# Reading a nanobody interface on an ester cyclase

The target is an ester cyclase from a Candidatus Rokubacteria bacterium, possibly just one domain of the protein. The site spans helices, strands and loops, and the binder is a nanobody of 116 residues. All structures and binding effects here are computed predictions, and none has been measured.

Target sequence: MPESENKALVRRLLEELRDGWHPATIEKYFAPDYQRHLTATSTPLTRDEQRQRAIRLRVAFPDAQATLEDIFAEGDRVAYRLTIRGTHTGEFLGVPAAGRRVAVSFIAIVRIVDGKLVEEWGGLDQPDLIRQMRGSPSAS

Starting nanobody: EVQLQASGGGLVQAGGSLRLSCAASRSLSSLPYMGWYRQAPGKQRELVASIWRSGSLLYPDSVKGRFAISRDNAENTVYLQMNSLKPEDTAVYYCNTLLDDGESFWGQGTQVTVSS

A model of the two together, with the target as the first chain:
């Protein structure tokens, strides 16, 4: 696939996900055998597990919005960087909601085959998100 | 799909009160979350009150003690009671809900203007 088509696919996916992680969107953009690698050693997430994880984030941050900061393609891979901003409104990662605004980095690489995502690596900067949810000052 | 209709905005003197309403097109008991947000010109949209189906409430410090969110299941309506209004409360106010699958819906805004 041309690299420009793969970038356009990712842009469209990100736009559609703004409205939620609908099953129809999942079928449209994610391969049935999609795998997401959260760490080098853990069992990858399935398509449905990724959807459920994304729903938990949305519920905790109902006003969350993502800004696409960078997007690159090489071969069958797209790398992208988002800033995700929202208000910590529901319990998340064991932290009770206190209504703090957060802005967290999200960096991922996706592999695309036949117009669908088949693999993904990366994600949220969870330590920074937890610090912001708790209102902890930056280490100095 | 959920339609939300926000109303009750207007012009009010500082120290006054307003009550905003958000009517939902679906039973409130089927909605896990309702939130009120506001956006002033040149500023980001910010949460001012939320209520979960469980009864959990959240207010940011800027409005805590002055604003109160409540729901009326019989009228399918969520309210925002705003007391002790200040000029800095001037904004367009929006209501928002989620479905259990995280799908998000926003109402049209209602203008609140607080004069000094």
């Amino acid at each position: 696939m041309p690299e420009s088509e793969n970038k356009a696919l990712v842009r469209r996916l990100l736009e559609e996900l703004r409205d939620g992680w609908h099953p129809a969107t999942i079928e449209k953009y994610f391969a049935p055998d999609y795998q997401r690698h959260l760490t080098a050693t853990s069992t990858p997430l399935t398509r449905d597990e990724q959807r459920q994880r994304a729903i938990r984030l949305r519920v905790a941050f109902p006003d969350a919005q993502a800004t696409l900061e960078d997007i690159f393609a090489e071969g069958d891979r797209v790398a992208y960087r988002l800033t995700i901003r929202g208000t910590h409104t529901g319990e998340f990662l064991g932290v009770p909601a206190a209504g703090r605004r957060v802005a967290v980095s999200f960096i991922a690489i996706v592999r695309i085959v036949d117009g669908k995502l088949v693999e993904e690596w990366g994600g949220l900067d969870q330590p920074d998100l937890i610090r912001q949810m708790r209102g902890s000052p930056s280490a100095s | 799909e959920v339609q939300l209709q926000a109303s009750g905005g207007g012009l009010v003197q500082a120290g006054g009160s307003l009550r905003l309403s958000c009517a939902a097109s679906r039973s409130l008991s089927s909605l896990p979350y309702m939130g009120w947000y506001r956006q002033a010109p040149g500023k980001q949209r910010e949460l001012v009150a939320s209520i979960w189906r469980s009864g959990s409430l959240l207010y940011p410090d800027s409005v805590k003690g002055r604003f109160a969110i409540s729901r009326d299941n019989a009228e399918n309506t969520v309210y925002l009671q705003m007391n002790s209004l200040k000029p800095e409360d001037t904004a367009v106010y929006y209501c928002n809900t989620l479905l259990d699958d995280g799908e998000s819906f926003w109402g049209q805004g209602t203008q609140v203007t607080v004069s000094s």

Numbering runs sequentially along each chain and follows no antibody scheme. Edits are always to the nanobody, and each variant is built on and compared with the current lead, the best design so far.

## CDR3 and CDR1 around the target's V59 and P62

What does N96Q do at the base of CDR3? It brings a large predicted gain and becomes the current lead. The asparagine only grazes target P62, whereas glutamine rests against it and hydrogen-bonds to its backbone. One extra methylene probably puts the amide within reach. Binder S104 also gains a backbone-to-backbone hydrogen bond with target D19.

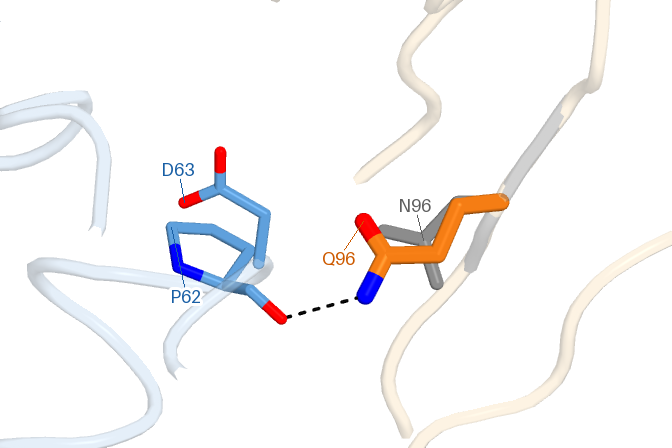
N96Q beside target P62 and D63, with the old side chain gray, the new one orange and the target's residues blue. Dashes in these pictures mark polar contacts in a single prediction; some don't hold up in repeat predictions, and the text doesn't count them.

How does G102F fare in the middle of CDR3? It ranks far lower and is dropped. Glycine lies at the fringe of target I55, R58 and V59, and phenylalanine presses against I55 and V59. That hydrophobic contact looks attractive, but the loop may need glycine's flexibility or small size more.

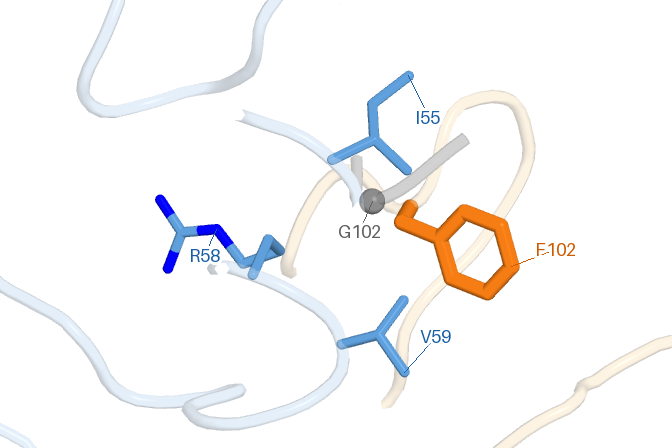
G102F with target I55, R58 and V59.

What happens with Y33G+D100S, in CDR1 and CDR3? The pair gives a large predicted loss. In the current lead, Y33 lies against target P62 and T89, while D100 skims I55 and V59. The variant cannot be placed reliably, so its contacts are unknown. Removing the ring is a plausible cause, though the two edits cannot be separated.

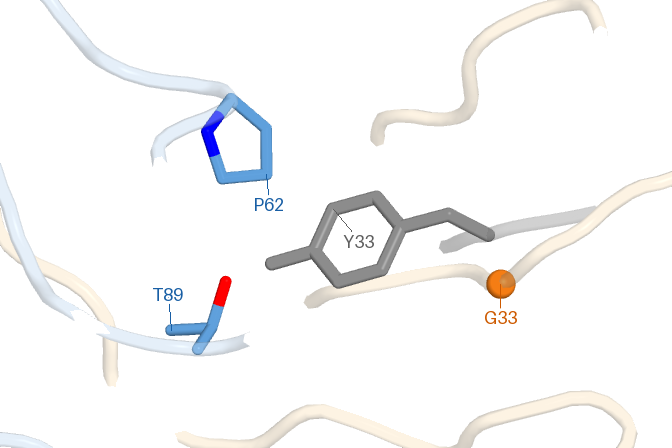
Y33G with target P62 and T89.

Where does G102Y land? It ranks lower, so glycine stays. Tyrosine covers target I55, R58 and V59, and binder E103 picks up contact with target D19. The loss is milder than with phenylalanine, but again added contact does not seem to repay the cost of replacing glycine.

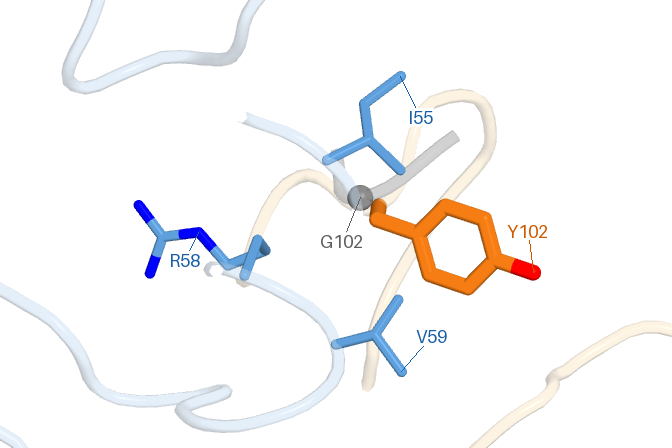
G102Y with target I55, R58 and V59.

## The target's H22 loop and T89 patch

What comes of L58R+E103Y, in CDR2 and CDR3? It is predicted to destabilize the complex greatly. Binder L58 normally sits against target T89, A98 and G99, and E103 touches and hydrogen-bonds to H22. No dependable arrangement emerges for the variant. A charged arginine may suit that small, uncharged patch poorly, but the tyrosine could also be responsible.

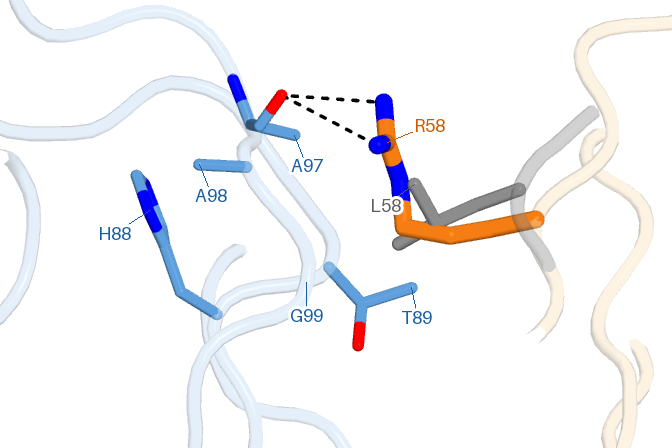
L58R with target H88, T89, A97, A98 and G99.

How does L99R+E103F, both in CDR3, compare? It ranks higher and becomes the current lead. Binder position 99 has no consistent target contact as either residue. At 103, phenylalanine gives up the hydrogen bond to target H22 but spreads across D19, G20 and H22. Removing a negative charge near D19 may help, although neither edit is tested alone.

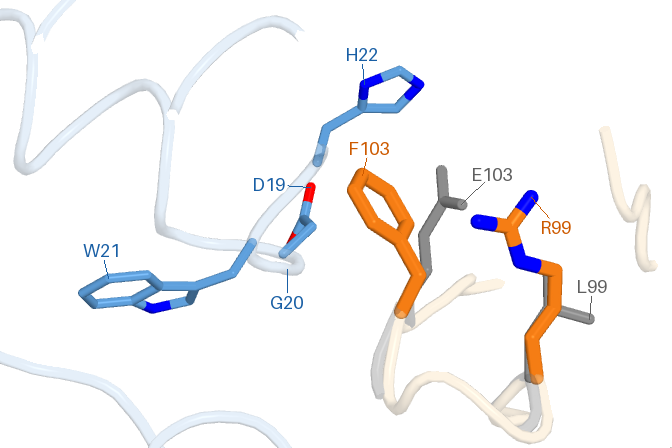
E103F and L99R, with target D19, G20, W21 and H22.

## CDR1 at the edge of the site

What is the effect of P32L? It yields a predicted gain and is carried forward. Proline makes no lasting contact with the target, and leucine just brushes V59. So faint a contact explains little, and relieving proline's constraint on the CDR1 backbone may matter more.

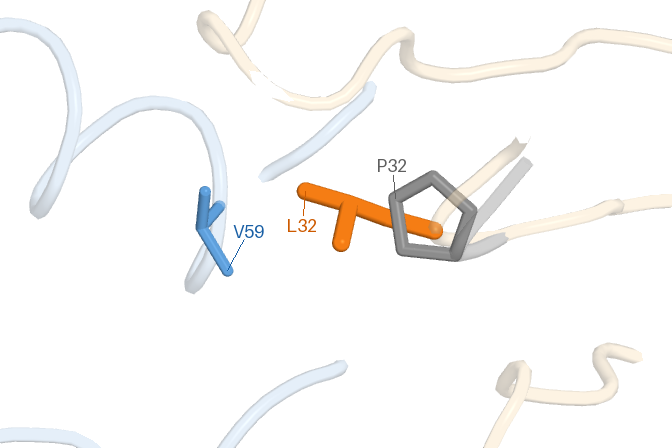
P32L with target V59.

Does L32I change the ranking? It comes out about level, and leucine is retained. Isoleucine sits more fully against target V59 without any clear benefit. This fits the idea that replacing proline matters more than closeness to V59.

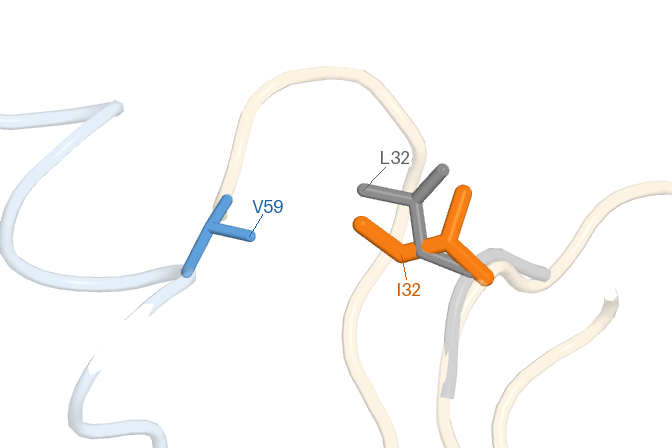
L32I with target V59.

## CDR3 and CDR2 across the site

What does G102M do in CDR3? The result is a large predicted loss. Glycine now lies lightly against target D19, I55 and R58, while methionine settles onto I55 and V59. A flexible chain loses as the rings do, which suggests that the problem goes beyond aromatic shape.

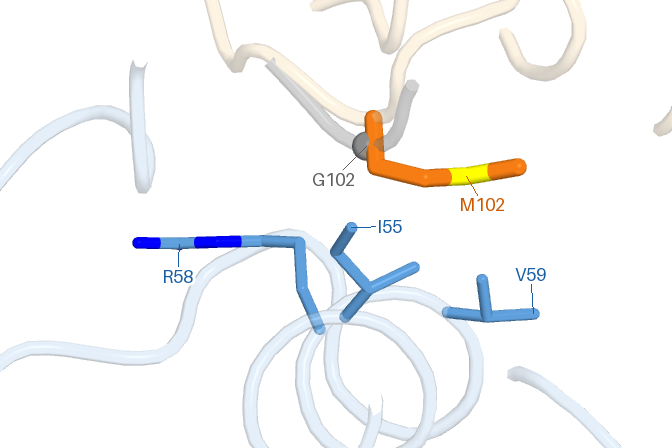
G102M with target I55, R58 and V59.

And S104Y, further along CDR3? It ranks far lower. Serine's backbone hydrogen-bonds with that of target D19, but with tyrosine the nanobody has no trustworthy placement. A rigid ring may fit badly here, though there are no new contacts to confirm it.

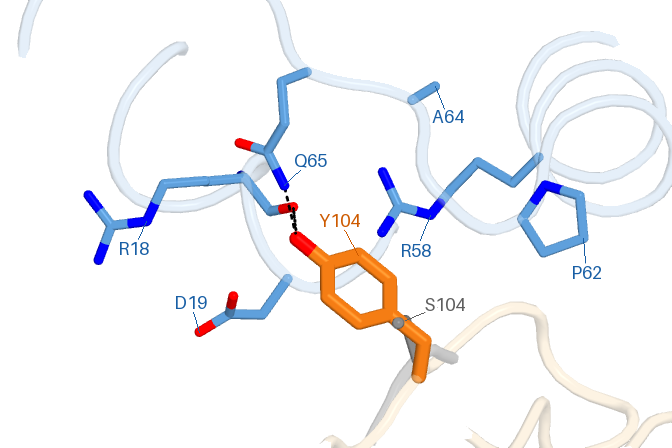
S104Y with target R18, D19, R58, P62, A64 and Q65.

How does the complex respond to L58H+G102H? The pair is predicted to destabilize it severely. In CDR2, H58 fails to keep leucine's contacts with target T89, A98 and G99. In CDR3, H102 leans on target I55 and V59, and Q96 no longer nestles against P62. Either edit could contribute, since one gives up a contact patch and the other replaces the sensitive glycine.

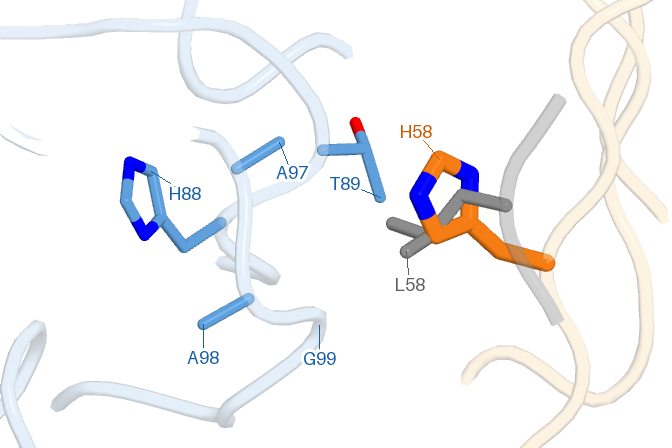
L58H with target H88, T89, A97, A98 and G99.

What about S50H+F103H, in CDR2 and CDR3? This is a large predicted loss. In the current lead, S50 only grazes target T89, and F103 covers D19, G20 and H22. The variant's position on the target is uncertain. Histidine might crowd position 50 or be too polar at 103, and the pair cannot tell us which.

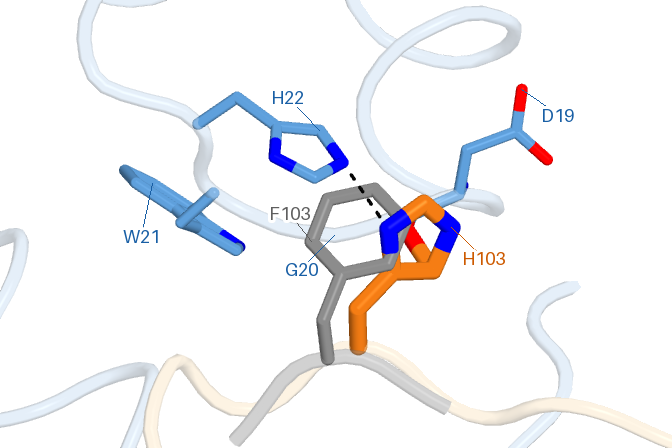
F103H with target D19, G20, W21 and H22.

How does F103V fare on its own? The ranking is essentially unchanged, so phenylalanine stays. Valine keeps only the contact with target H22, while binder D101 gains a salt bridge with target R51. The new bridge may offset the lost surface. Either way, a ring does not appear essential at 103.

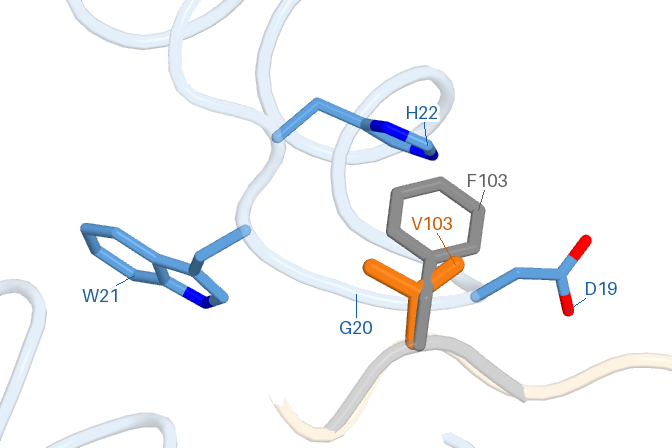
F103V with target D19, G20, W21 and H22.

## Around the target's D19, P62 and T89

What follows from L98Y+S104D in CDR3? The variant ranks far lower. Beforehand, L98 fits against target R58 and P62, and S104 makes its backbone bond with D19. Afterwards, no reliable complex is modelled. Tyrosine may be too bulky at 98, or aspartate at 104 may repel D19.

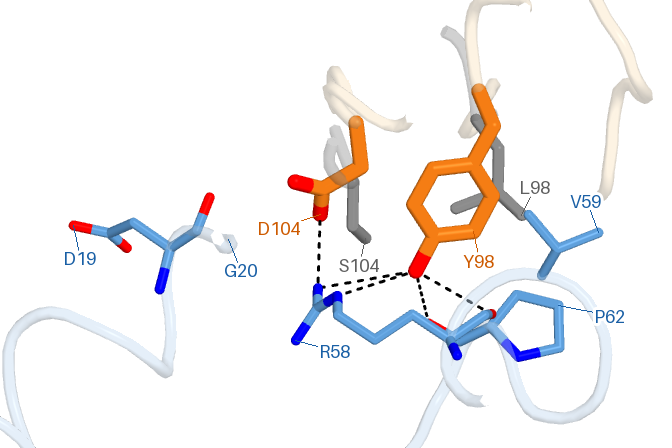
L98Y and S104D, with target D19, G20, R58, V59 and P62.

How does Y33F+S104R, in CDR1 and CDR3, turn out? It is predicted to stabilize the complex and becomes the current lead. F33 keeps tyrosine's contacts with target P62 and T89. R104 preserves the backbone bond with target D19, adds a salt bridge to it, and hydrogen-bonds to the backbones of R18, P62, D63 and A64. It also lies against target R58 despite their like charges, and binder L98 gains contact with V59.

Arginine's long, flexible chain ends in a positive group rich in hydrogen-bond donors, which suits an acid surrounded by backbone carbonyls. Tyrosine and aspartate offer no such group. This network is the likelier source of the gain, but Y33F may share the credit.

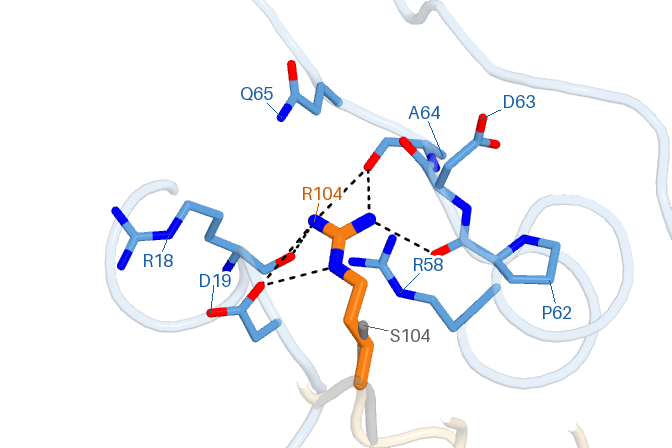
S104R with target R18, D19, R58, P62, D63, A64 and Q65.

What does S50N+L58M do in CDR2? It makes no appreciable predicted difference and is not adopted. Asparagine, like serine, just skims target T89. Methionine keeps leucine's contacts with target T89 and G99 but loses A97 and A98. A similar hydrophobic chain seems tolerable at 58, at least in this pairing.

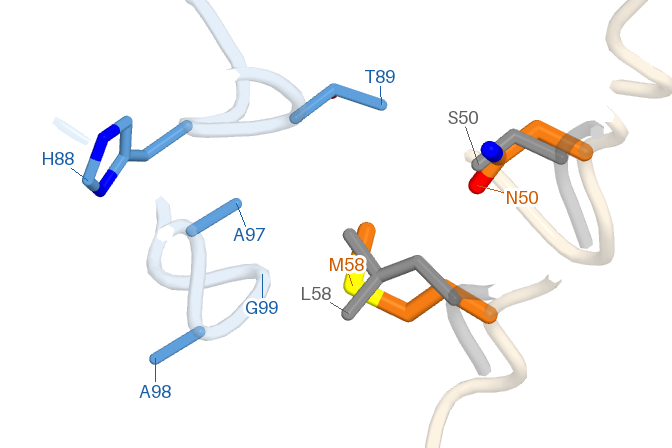
L58M and S50N, with target H88, T89, A97, A98 and G99.

## The whole interface

The best design overall carries P32L+Y33F+N96Q+L99R+E103F+R104 in place of the starting residues, that last arginine coming from S104R. It ranks far higher than the starting nanobody, and its interface is modelled with confidence.

Final nanobody: EVQLQASGGGLVQAGGSLRLSCAASRSLSSLLFMGWYRQAPGKQRELVASIWRSGSLLYPDSVKGRFAISRDNAENTVYLQMNSLKPEDTAVYYCQTLRDDGFRFWGQGTQVTVSS

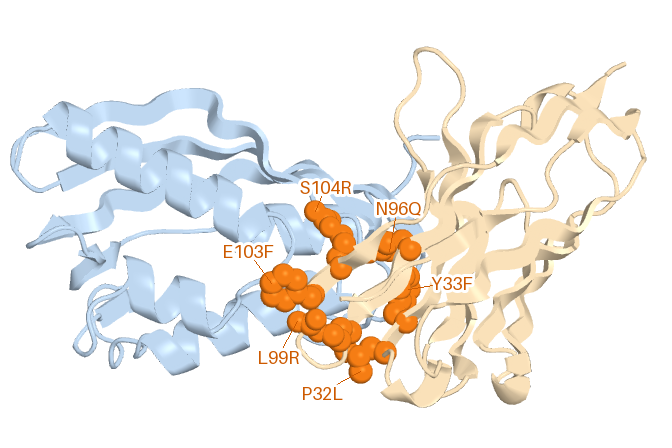
The whole final complex, with the target pale blue, the nanobody pale orange and the side chains that differ from the start as orange spheres.

## What this target wants from a binder

The predictions favor a binder that surrounds target V59, P62 and T89 with nonpolar surface, supplied here by the rings of F33 and W52 and by L98. W52 also hydrogen-bonds to the T89 backbone. A leucine-like chain at binder 58 covers the patch from T89 to A97, A98 and G99. The framework, never edited, contributes Y37 and W106 against target D63, L47 against T87, and hydrogen bonds from Q44 and the R45 backbone to R101.

In CDR3, the predictions favor polar groups that reach the target's backbone: glutamine at 96 for P62, and arginine at 104 for D19 and its surroundings. Phenylalanine or valine serves at 103 beside target H22. In CDR1, leucine or isoleucine is preferred to proline at 32.

The predictions argue most clearly against replacing G102, where every substitute tried loses despite added contact, and against tyrosine at 104. Glycine at 33, histidine at 50, arginine or histidine at 58, tyrosine at 98, serine at 100, tyrosine or histidine at 103 and aspartate at 104 appear only in losing pairs, so each calls for caution without being individually to blame.